User: The target is 5-formyltetrahydrofolate cyclo-ligase from Rhodospirillales: MTADKDSLRSHLRMDRRRAHHFWGGKAALQVQDHVLRHLEKSEDRIVAGYWPIGSEMDPRPLMMTLQDRGEHLALPVVTAIEAPLAFRSFTFADDLQPGLCSTQEPLPGQPFVRPTLLLVPLLGFDKRGFRLGQGGGYYDRTLADLRANGAIQAIGLAYAVQQIDKLPDEAHDQKLDAIVTEEGFIKP
The starting design is a 66-residue minibinder: SDADSDIPSDDEARELKAEIRRYYRRVITRSGATNRRRARNVYRLFKKGQMNIKVAKEMLKLLASQ

The predicted pose of the binder on its target:
């Protein structure tokens, strides 16, 4: 099963890279529009985005729009290997620093916050709402932890080509509440 | 993560950078405070190499059209 997932990750990564190359700019704006159509304004929402790595769908046009309409942003911080992600407050005026897992993170002076909406990067997804990530399990652990302690909405952001029929899943895998691609909003 | 990067050809990159600068200048000189702030954020990320050049171009093009 691990070898099958690694082969699947390689295939999906190549497809995502191609989509990013050909459609990445317009797709990021289309994803923004699809999310905003399904998301009412809220001053109480804390939106955890991510700083995209490689060909990941870029959430930052959406994040800038949410910030400008008064919503609060956060970015993930890796506090320990195999632990749930923590989140620090973020604005686009802030500087970032390198994190443990090739990520960019808010500086330590920014307070830890608890998100109410989580934007989730992925390599693959299926119609059930399961996702395939890089293999570290951080978002599954993070969603389990956040959901144990309150309401959280998890929206995966992806290119349409990253959809597969049925991902291999494990008992502790967490479903996304929605997936948004350049083609639209998908509710599992 | 480095293997997933989108890297355009030298000629394509030169043309995209020129478009970015043109749209940026247009937003800064003609747009309201919100779109100027958004454009400055996009341009800073682009200059730092932290935003895909096609994403930066499309965002600035949109802002310039508003």
């Amino acid at each position: 099963m691990t070898a099958d997932k690694d082969s699947l990750r390689s295939h999906l990564r190549m497809d995502r890279r191609r989509a990013h190359h050909f459609w990445g700019g317009k797709a990021a704006l289309q994803v923004q529009d699809h999310v905003l159509r399904h998301l009412e304004k809220s001053e109480d929402r804390i939106v955890a985005g991510y700083w995209p790595i490689g060909s990941e769908m870029d959430p930052r046009p959406l994040m800038m729009t949410l910030q400008d309409r008064g919503e609060h942003l956060a970015l993930p911080v890796v506090t320990a290997i195999e632990a749930p992600l923590a989140f620090r407050s973020f604005t686009f005026a802030d500087d970032l620093q390198p994190g443990l897992c090739s990520t960019q993170e808010p500086l330590p002076g920014q307070p830890f916050v608890r998100p109410t909406l989580l934007l989730v990067p992925l390599l693959g997804f299926d119609k059930r709402g399961f996702r395939l990530g890089q293999g570290g399990g951080y978002y599954d652990r993070t969603l389990a932890d956040l959901r144990a302690n309150g309401a959280i909405q998890a929206i995966g952001l992806a290119y349409a080509v990253q959809q597969i029929d049925k991902l291999p899943d494990e008992a502790h895998d967490q479903k996304l509440d929605a997936i948004v691609t350049e083609e639209g909003f998908i509710k599992p | 993560s480095d293997a997933d990067s989108d890297i355009p050809s030298d000629d394509e990159a030169r043309e995209l950078k020129a478009e970015i600068r043109r749209y940026y200048r247009r937003v800064i000189t003609r747009s309201g405070a919100t779109n100027r702030r958004r454009a400055r954020n996009v341009y800073r990320l682009f200059k730092k190499g932290q935003m895909n050049i096609k994403v930066a171009k499309e965002m600035l093009k949109l802002l310039a059209s508003q």
Where does it sit?

Model: Its second and third helices cover a mostly helical target patch, around His20 to Leu29 and Arg60 to Asp68, with Trp51 and Phe92 in loops. All structures and outcomes here are a model's predictions, presumably reasonable but not measured.

User: Can the binder mutations Arg38→Tyr/Leu45→Ala/Lys48→Pro/Asn52→Arg be regarded as beneficial?

Model: No, they are predicted to be highly detrimental. Arg38 originally forms a salt bridge with target Asp68, while Leu45 and Asn52 touch target Trp51 and His20. The variant has no reliable placement. Proline may also disturb helix 2, but no single mutation can be blamed.

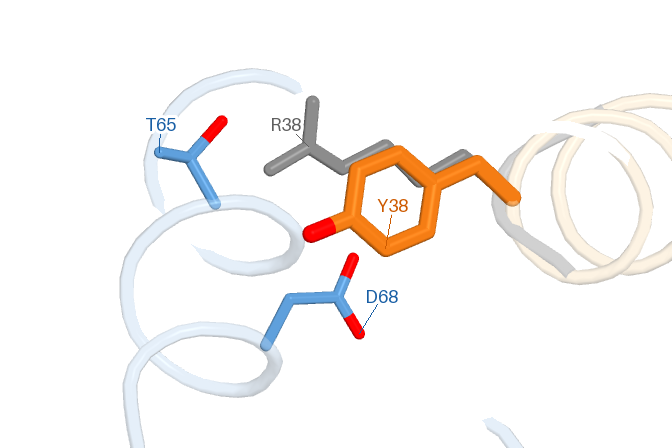
Arg38→Tyr overlaid on the earlier pose near target Thr65 and Asp68, with the old side chain gray, the new orange and target residues blue. Throughout, dashed lines are the polar contacts of just the one model drawn; a bond that most other predictions lack is treated as absent in the text.

User: How does Gln50→Ile/Lys54→Glu fare against the working design, still the starting sequence?

Model: It fares far worse in the prediction. The hydrogen bonds from Gln50's backbone to target Arg60 and from Lys54 to target His21's backbone give way to an uncertain pose.

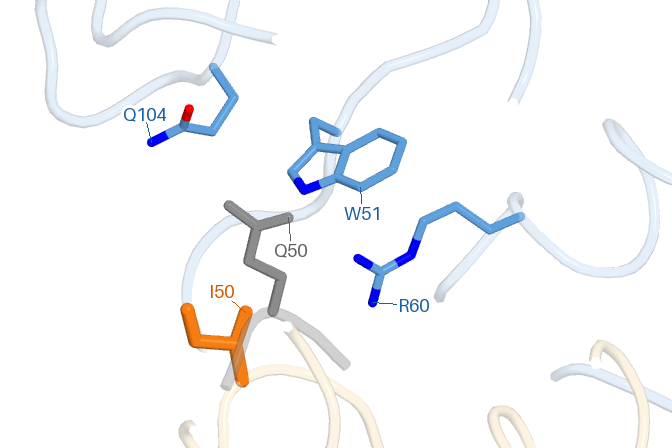
Gln50→Ile near target Trp51, Arg60 and Gln104.

User: True or false: Arg38→Ser/Asn41→Gln/Leu45→Ile/Val55→Glu changes binding very little.

Model: False; predicted binding deteriorates sharply. The original residues meet target Asp68, Met64, Trp51 and Gly25, respectively, and the variant cannot be placed confidently. A charge in Val55's close-packed spot is one plausible cause.

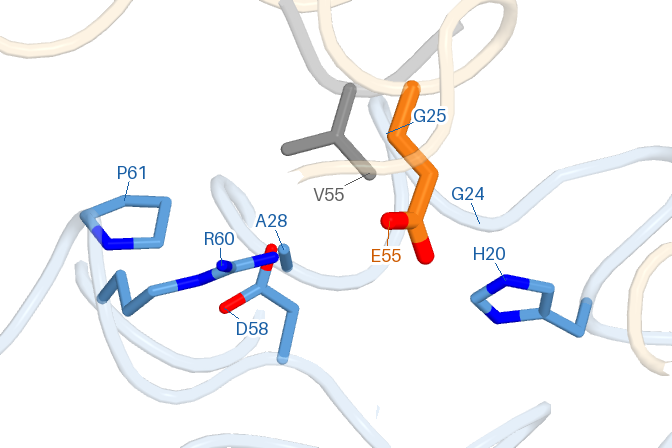
Val55→Glu amid target His20, Gly24, Gly25 and Asp58.

User: Is Gln50→Phe a stronger binder?

Model: No, it is predicted to be much weaker. This loop residue keeps its backbone bond to target Arg60 and adds packing against target Trp51 and Gln104, but binder Asn52 loses target His20. Accommodating the ring may displace the loop.

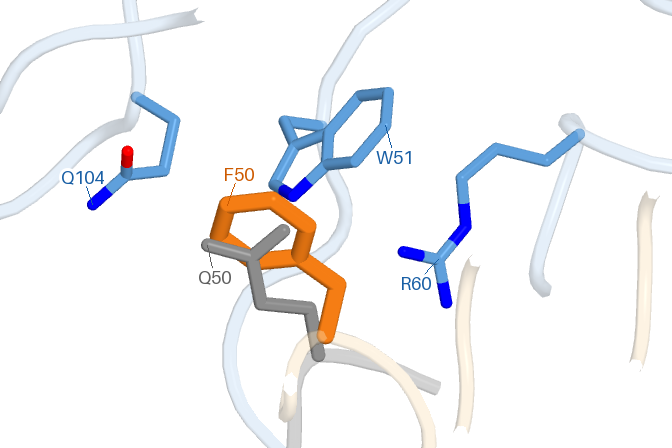
Gln50→Phe beside target Trp51, Arg60 and Gln104.

User: Does Asn52→Ser retain, exceed or fall short of the working design's binding?

Model: It falls short, as modelled. The shorter serine only grazes target His20, where asparagine rests, and binder Asp6 loses its packing against target His21.

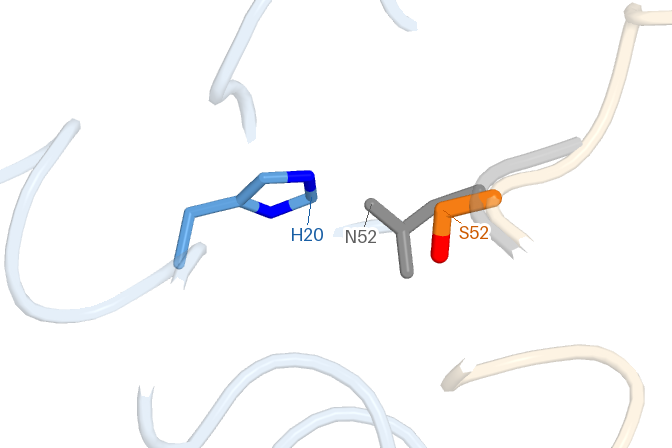
Asn52→Ser beside target His20.

User: Is Lys54→His beneficial for engaging the target?

Model: Yes, it is predicted to help, and it joins the working design. Lysine's hydrogen bond from helix 3 to target His21's backbone becomes light contact with target His21 and Gly25, which does not explain the gain.

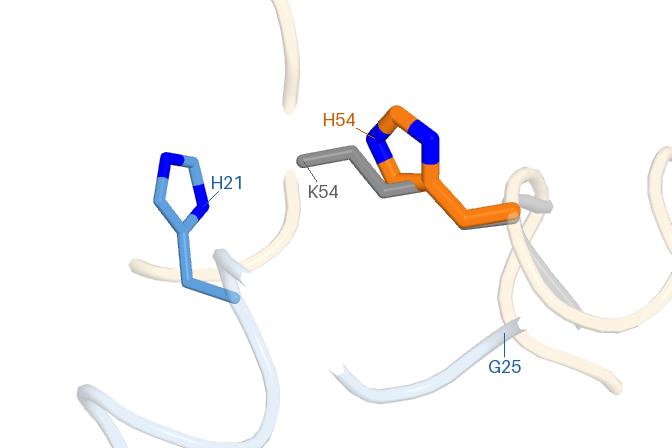
Lys54→His near target His21 and Gly25.

User: How does Ser5→Ala fare?

Model: About equally in the model, so it is not kept. The loop's backbone hydrogen bond to target His21 disappears, suggesting that it is dispensable.

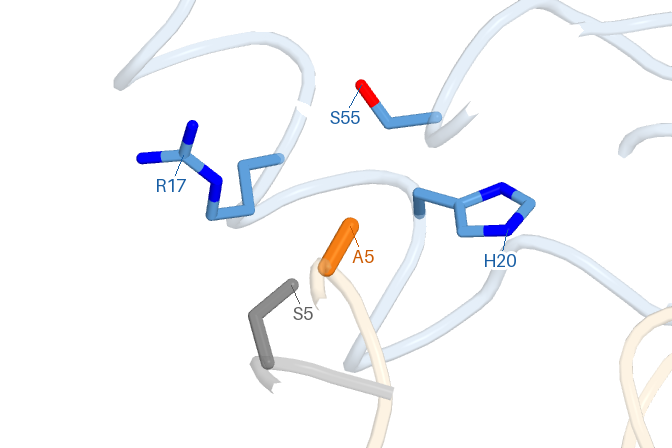
Ser5→Ala with target Arg17, His20 and Ser55.

User: True or false: Asn52→Ile makes little difference.

Model: False; computed binding deteriorates greatly. Asparagine lies against target His20, whereas the isoleucine variant finds no dependable pose. Since serine also loses ground, the loop may need asparagine's particular shape and polarity.

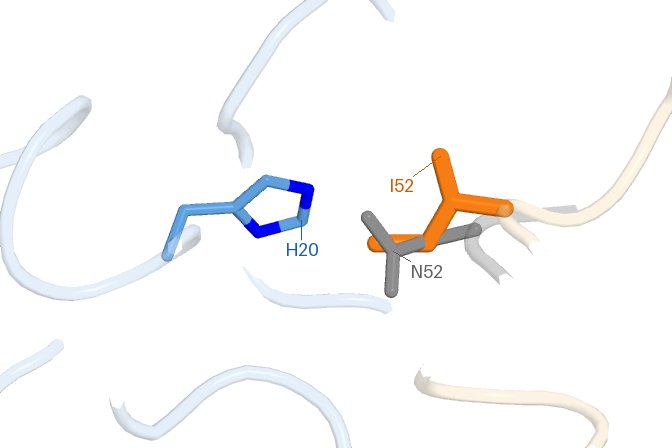
Asn52→Ile beside target His20.

User: Does Ser1→Asn/Asp6→Glu/Val42→Thr/Met59→Glu make a stronger binder?

Model: No, a much weaker one is expected. Contacts at binder positions 1 and 6 hardly change, but packing by 42 and 59 against target Met64 and Pro61 fades. Binder Arg38 gains hydrogen bonds, which apparently cannot offset placing polar groups on a hydrophobic surface.

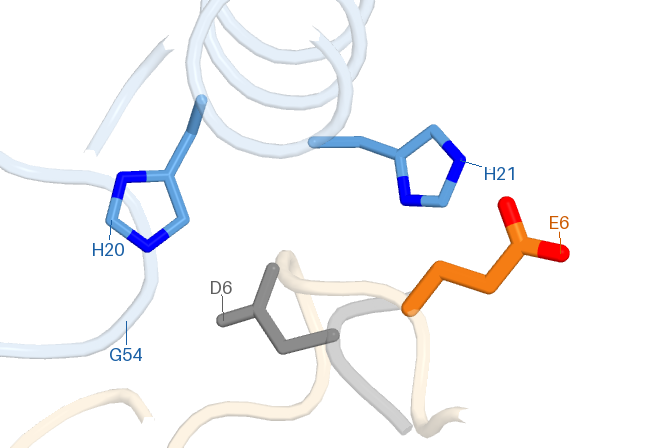
Asp6→Glu near target His20, His21 and Gly54.

User: Does Pro8→Asp/Asn41→Leu retain, exceed or fall short of the working design's binding?

Model: It exceeds it in the prediction, and both mutations carry forward. Binder position 8 has no stable contact either way, while 41 switches from target Met64 to target Phe92. Leucine plausibly suits that aromatic ring, though this round does not separate the two mutations.

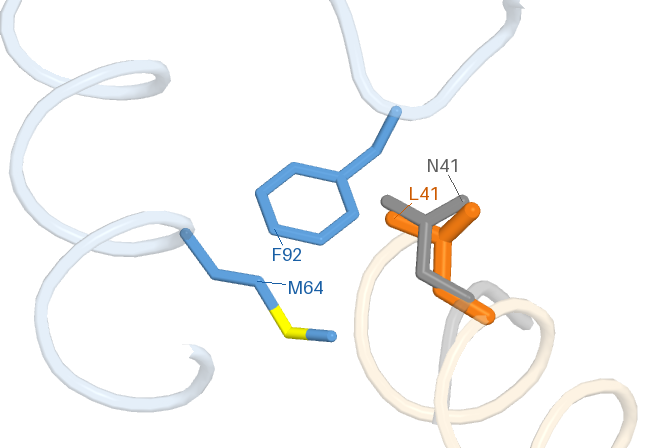
Asn41→Leu with target Met64 and Phe92.

User: Can Arg38→Asn/Leu41→Val/Val55→Asn/Glu58→Arg be considered beneficial?

Model: No, the model finds it very detrimental. The old residues touch target Thr65, Asp68, Phe92, Gly25 and Lys26, among others, and no trustworthy pose remains. Lost hydrophobic packing, or arginine repelling target Lys26, could contribute.

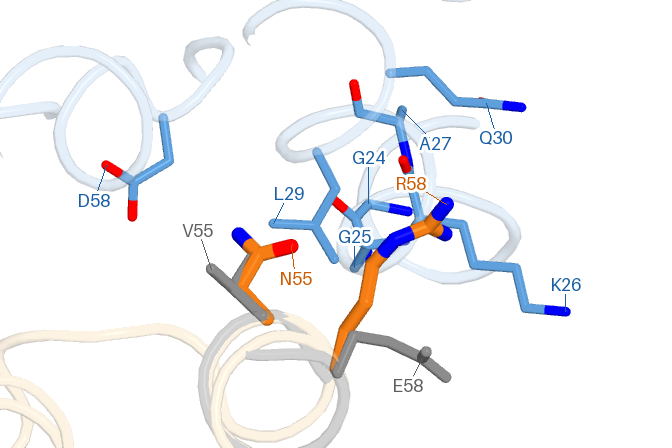
Val55→Asn/Glu58→Arg overlaid on the earlier pose near target Gly25, Lys26 and Asp58.

User: How does Leu62→Gln compare with the working design?

Model: It is predicted to fare about equally, so leucine stays. Both side chains lean on target Leu29, suggesting that this spot near the binder's end tolerates some polarity.

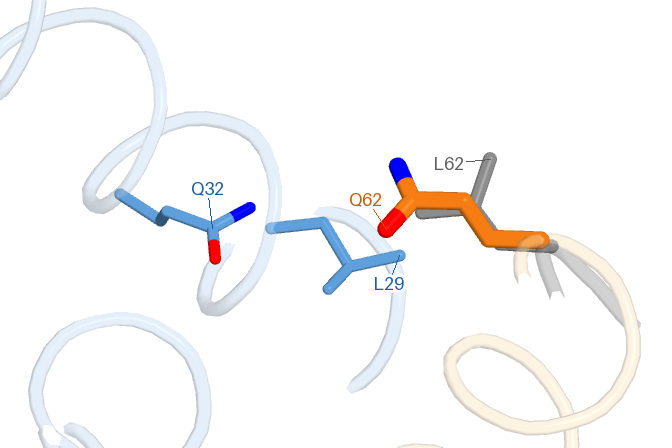
Leu62→Gln near target Leu29 and Gln32.

User: True or false: Arg38→Pro/Arg44→His/Leu45→Tyr/Leu62→Phe hardly alters binding.

Model: False; modelled binding is far worse, in a different pose. Binder position 38 moves from target Thr65 and Asp68 to target Leu29, and 44 loses a salt bridge to target Asp95. Position 45 trades target Trp51 for Asp68, and 62 trades target Leu29 for His20 and Gly24. A proline within helix 2 and bulkier rings may prevent the earlier fit.

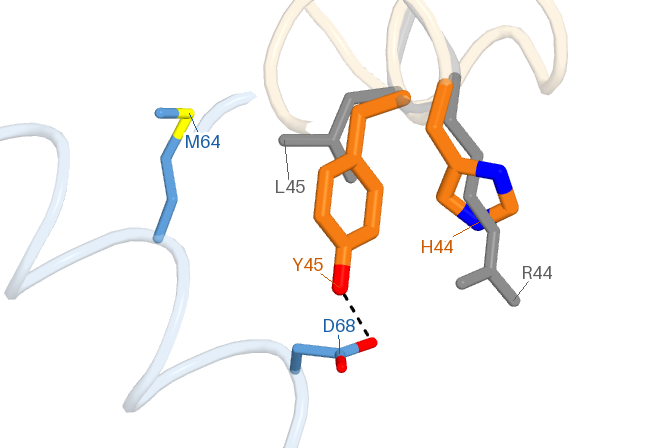
Leu45→Tyr/Arg44→His near target Met64 and Asp68, with the old binder overlaid on the new pose.

User: Is Asp4→Glu/Thr34→Val/Arg38→Met/Glu58→Gly a stronger binder?

Model: Yes, it is predicted to be stronger, and all four are kept. Met38 exchanges arginine's polar bonds with target Thr65 and Asp68 for packing against target Pro61 and Met64. Gly58 only brushes target Gly25 and Lys26, where glutamate packs, and Glu4 and Val34 make no lasting contact. The pose shifts, bringing binder His54 against target His21 and binder Val55 against target His20 and Gly24. Hydrophobic packing and reduced bulk may both help, but neither is isolated here.

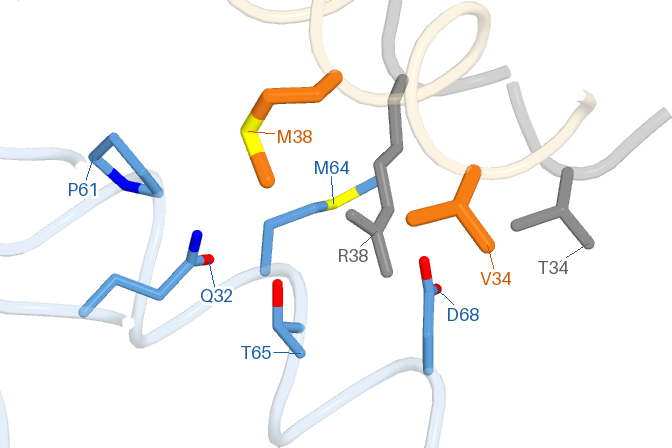
Arg38→Met/Thr34→Val near target Pro61, Met64, Thr65 and Asp68.

User: Does Gly58→Phe match, exceed or fall short of that design?

Model: It falls far short in the prediction. Glycine's light contact with target Gly25 and Lys26 gives way to an unresolved pose, perhaps because the ring has no room.

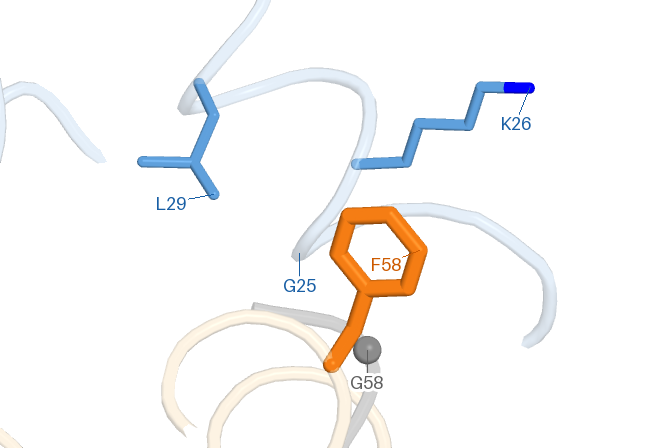
Gly58→Phe near target Gly25, Lys26 and Leu29.

User: Can Arg44→Gln be regarded as beneficial?

Model: No, it is computed to be inconsequential and is not adopted. Arginine now only skims target Phe92 and glutamine makes no steady contact, so there seems little to lose.

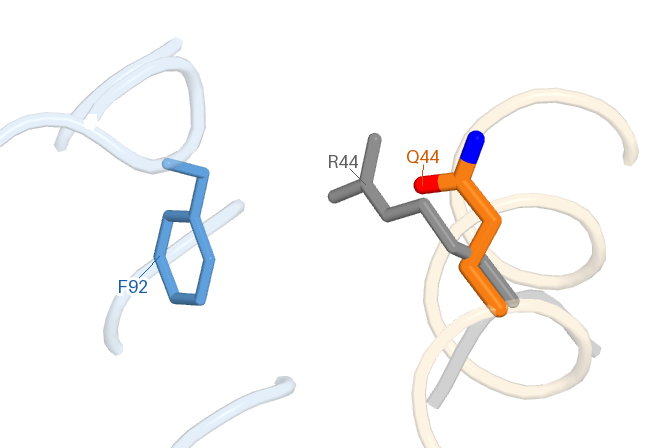
Arg44→Gln near target Phe92.

User: How does Met38→Asn fare?

Model: Far worse, the model predicts. Packing against target Pro61 and Met64 is replaced by a faint touch of target Asp68. The pose shifts, and binder Leu45, Val55 and Met59 each lose a contact, suggesting that methionine anchors the wider interface.

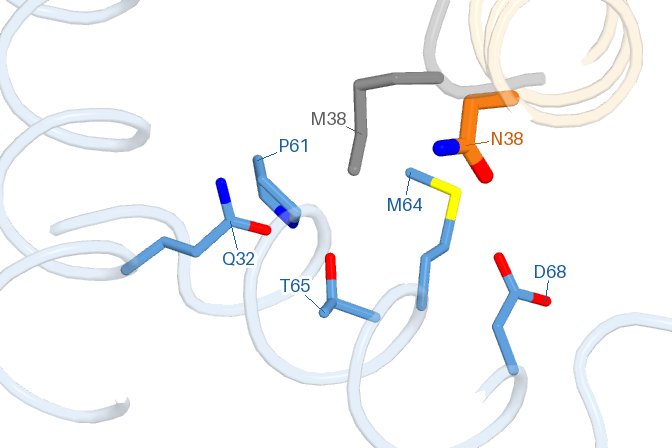
Met38→Asn near target Pro61, Met64 and Asp68.

User: Which design is best overall?

Model: The one carrying Asp4→Glu/Pro8→Asp/Thr34→Val/Arg38→Met/Asn41→Leu/Lys54→His/Glu58→Gly, predicted to be far better than the start, with a confidently modelled interface: SDAESDIDSDDEARELKAEIRRYYRRVITRSGAVNRRMARLVYRLFKKGQMNIHVAKGMLKLLASQ

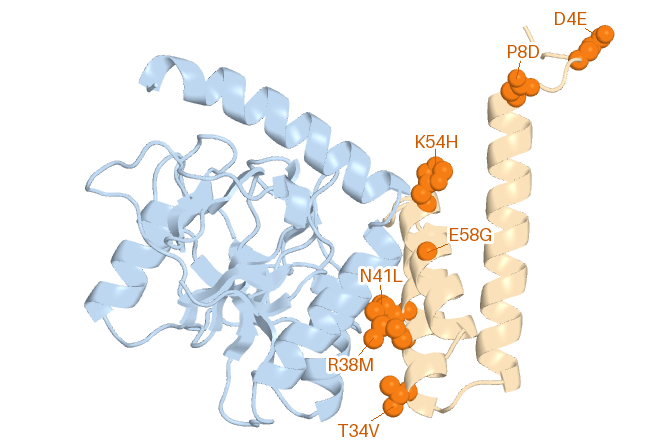
The final complex, with the target pale blue, the binder pale orange and side chains that differ from the start as orange spheres.

User: What does this target want from a binder?

Model: The predictions favor a largely hydrophobic face. On binder helix 2, Met38 covers target Pro61 and Met64, Leu41 meets target Met64 and Phe92, and Leu45 meets target Trp51 and Arg60, with Arg37 forming a salt bridge to target Asp68. On helix 3, Val55 lies against target Gly24 and Gly25, and Met59 against target Leu29 and Pro61. Among these, only Met38 is tested alone.

Single mutations also favor the binder's loop amides Gln50 and Asn52, histidine over lysine at 54, and glycine over a bulky ring at 58. Binder position 5 tolerates alanine, and 44 and 62 tolerate glutamine.

The predictions disfavor phenylalanine at binder positions 50 or 58, serine or isoleucine at 52, and asparagine at 38. Less certainly, since the mutations come in groups, they argue against proline in helix 2 and polar or charged side chains at 55 and 59.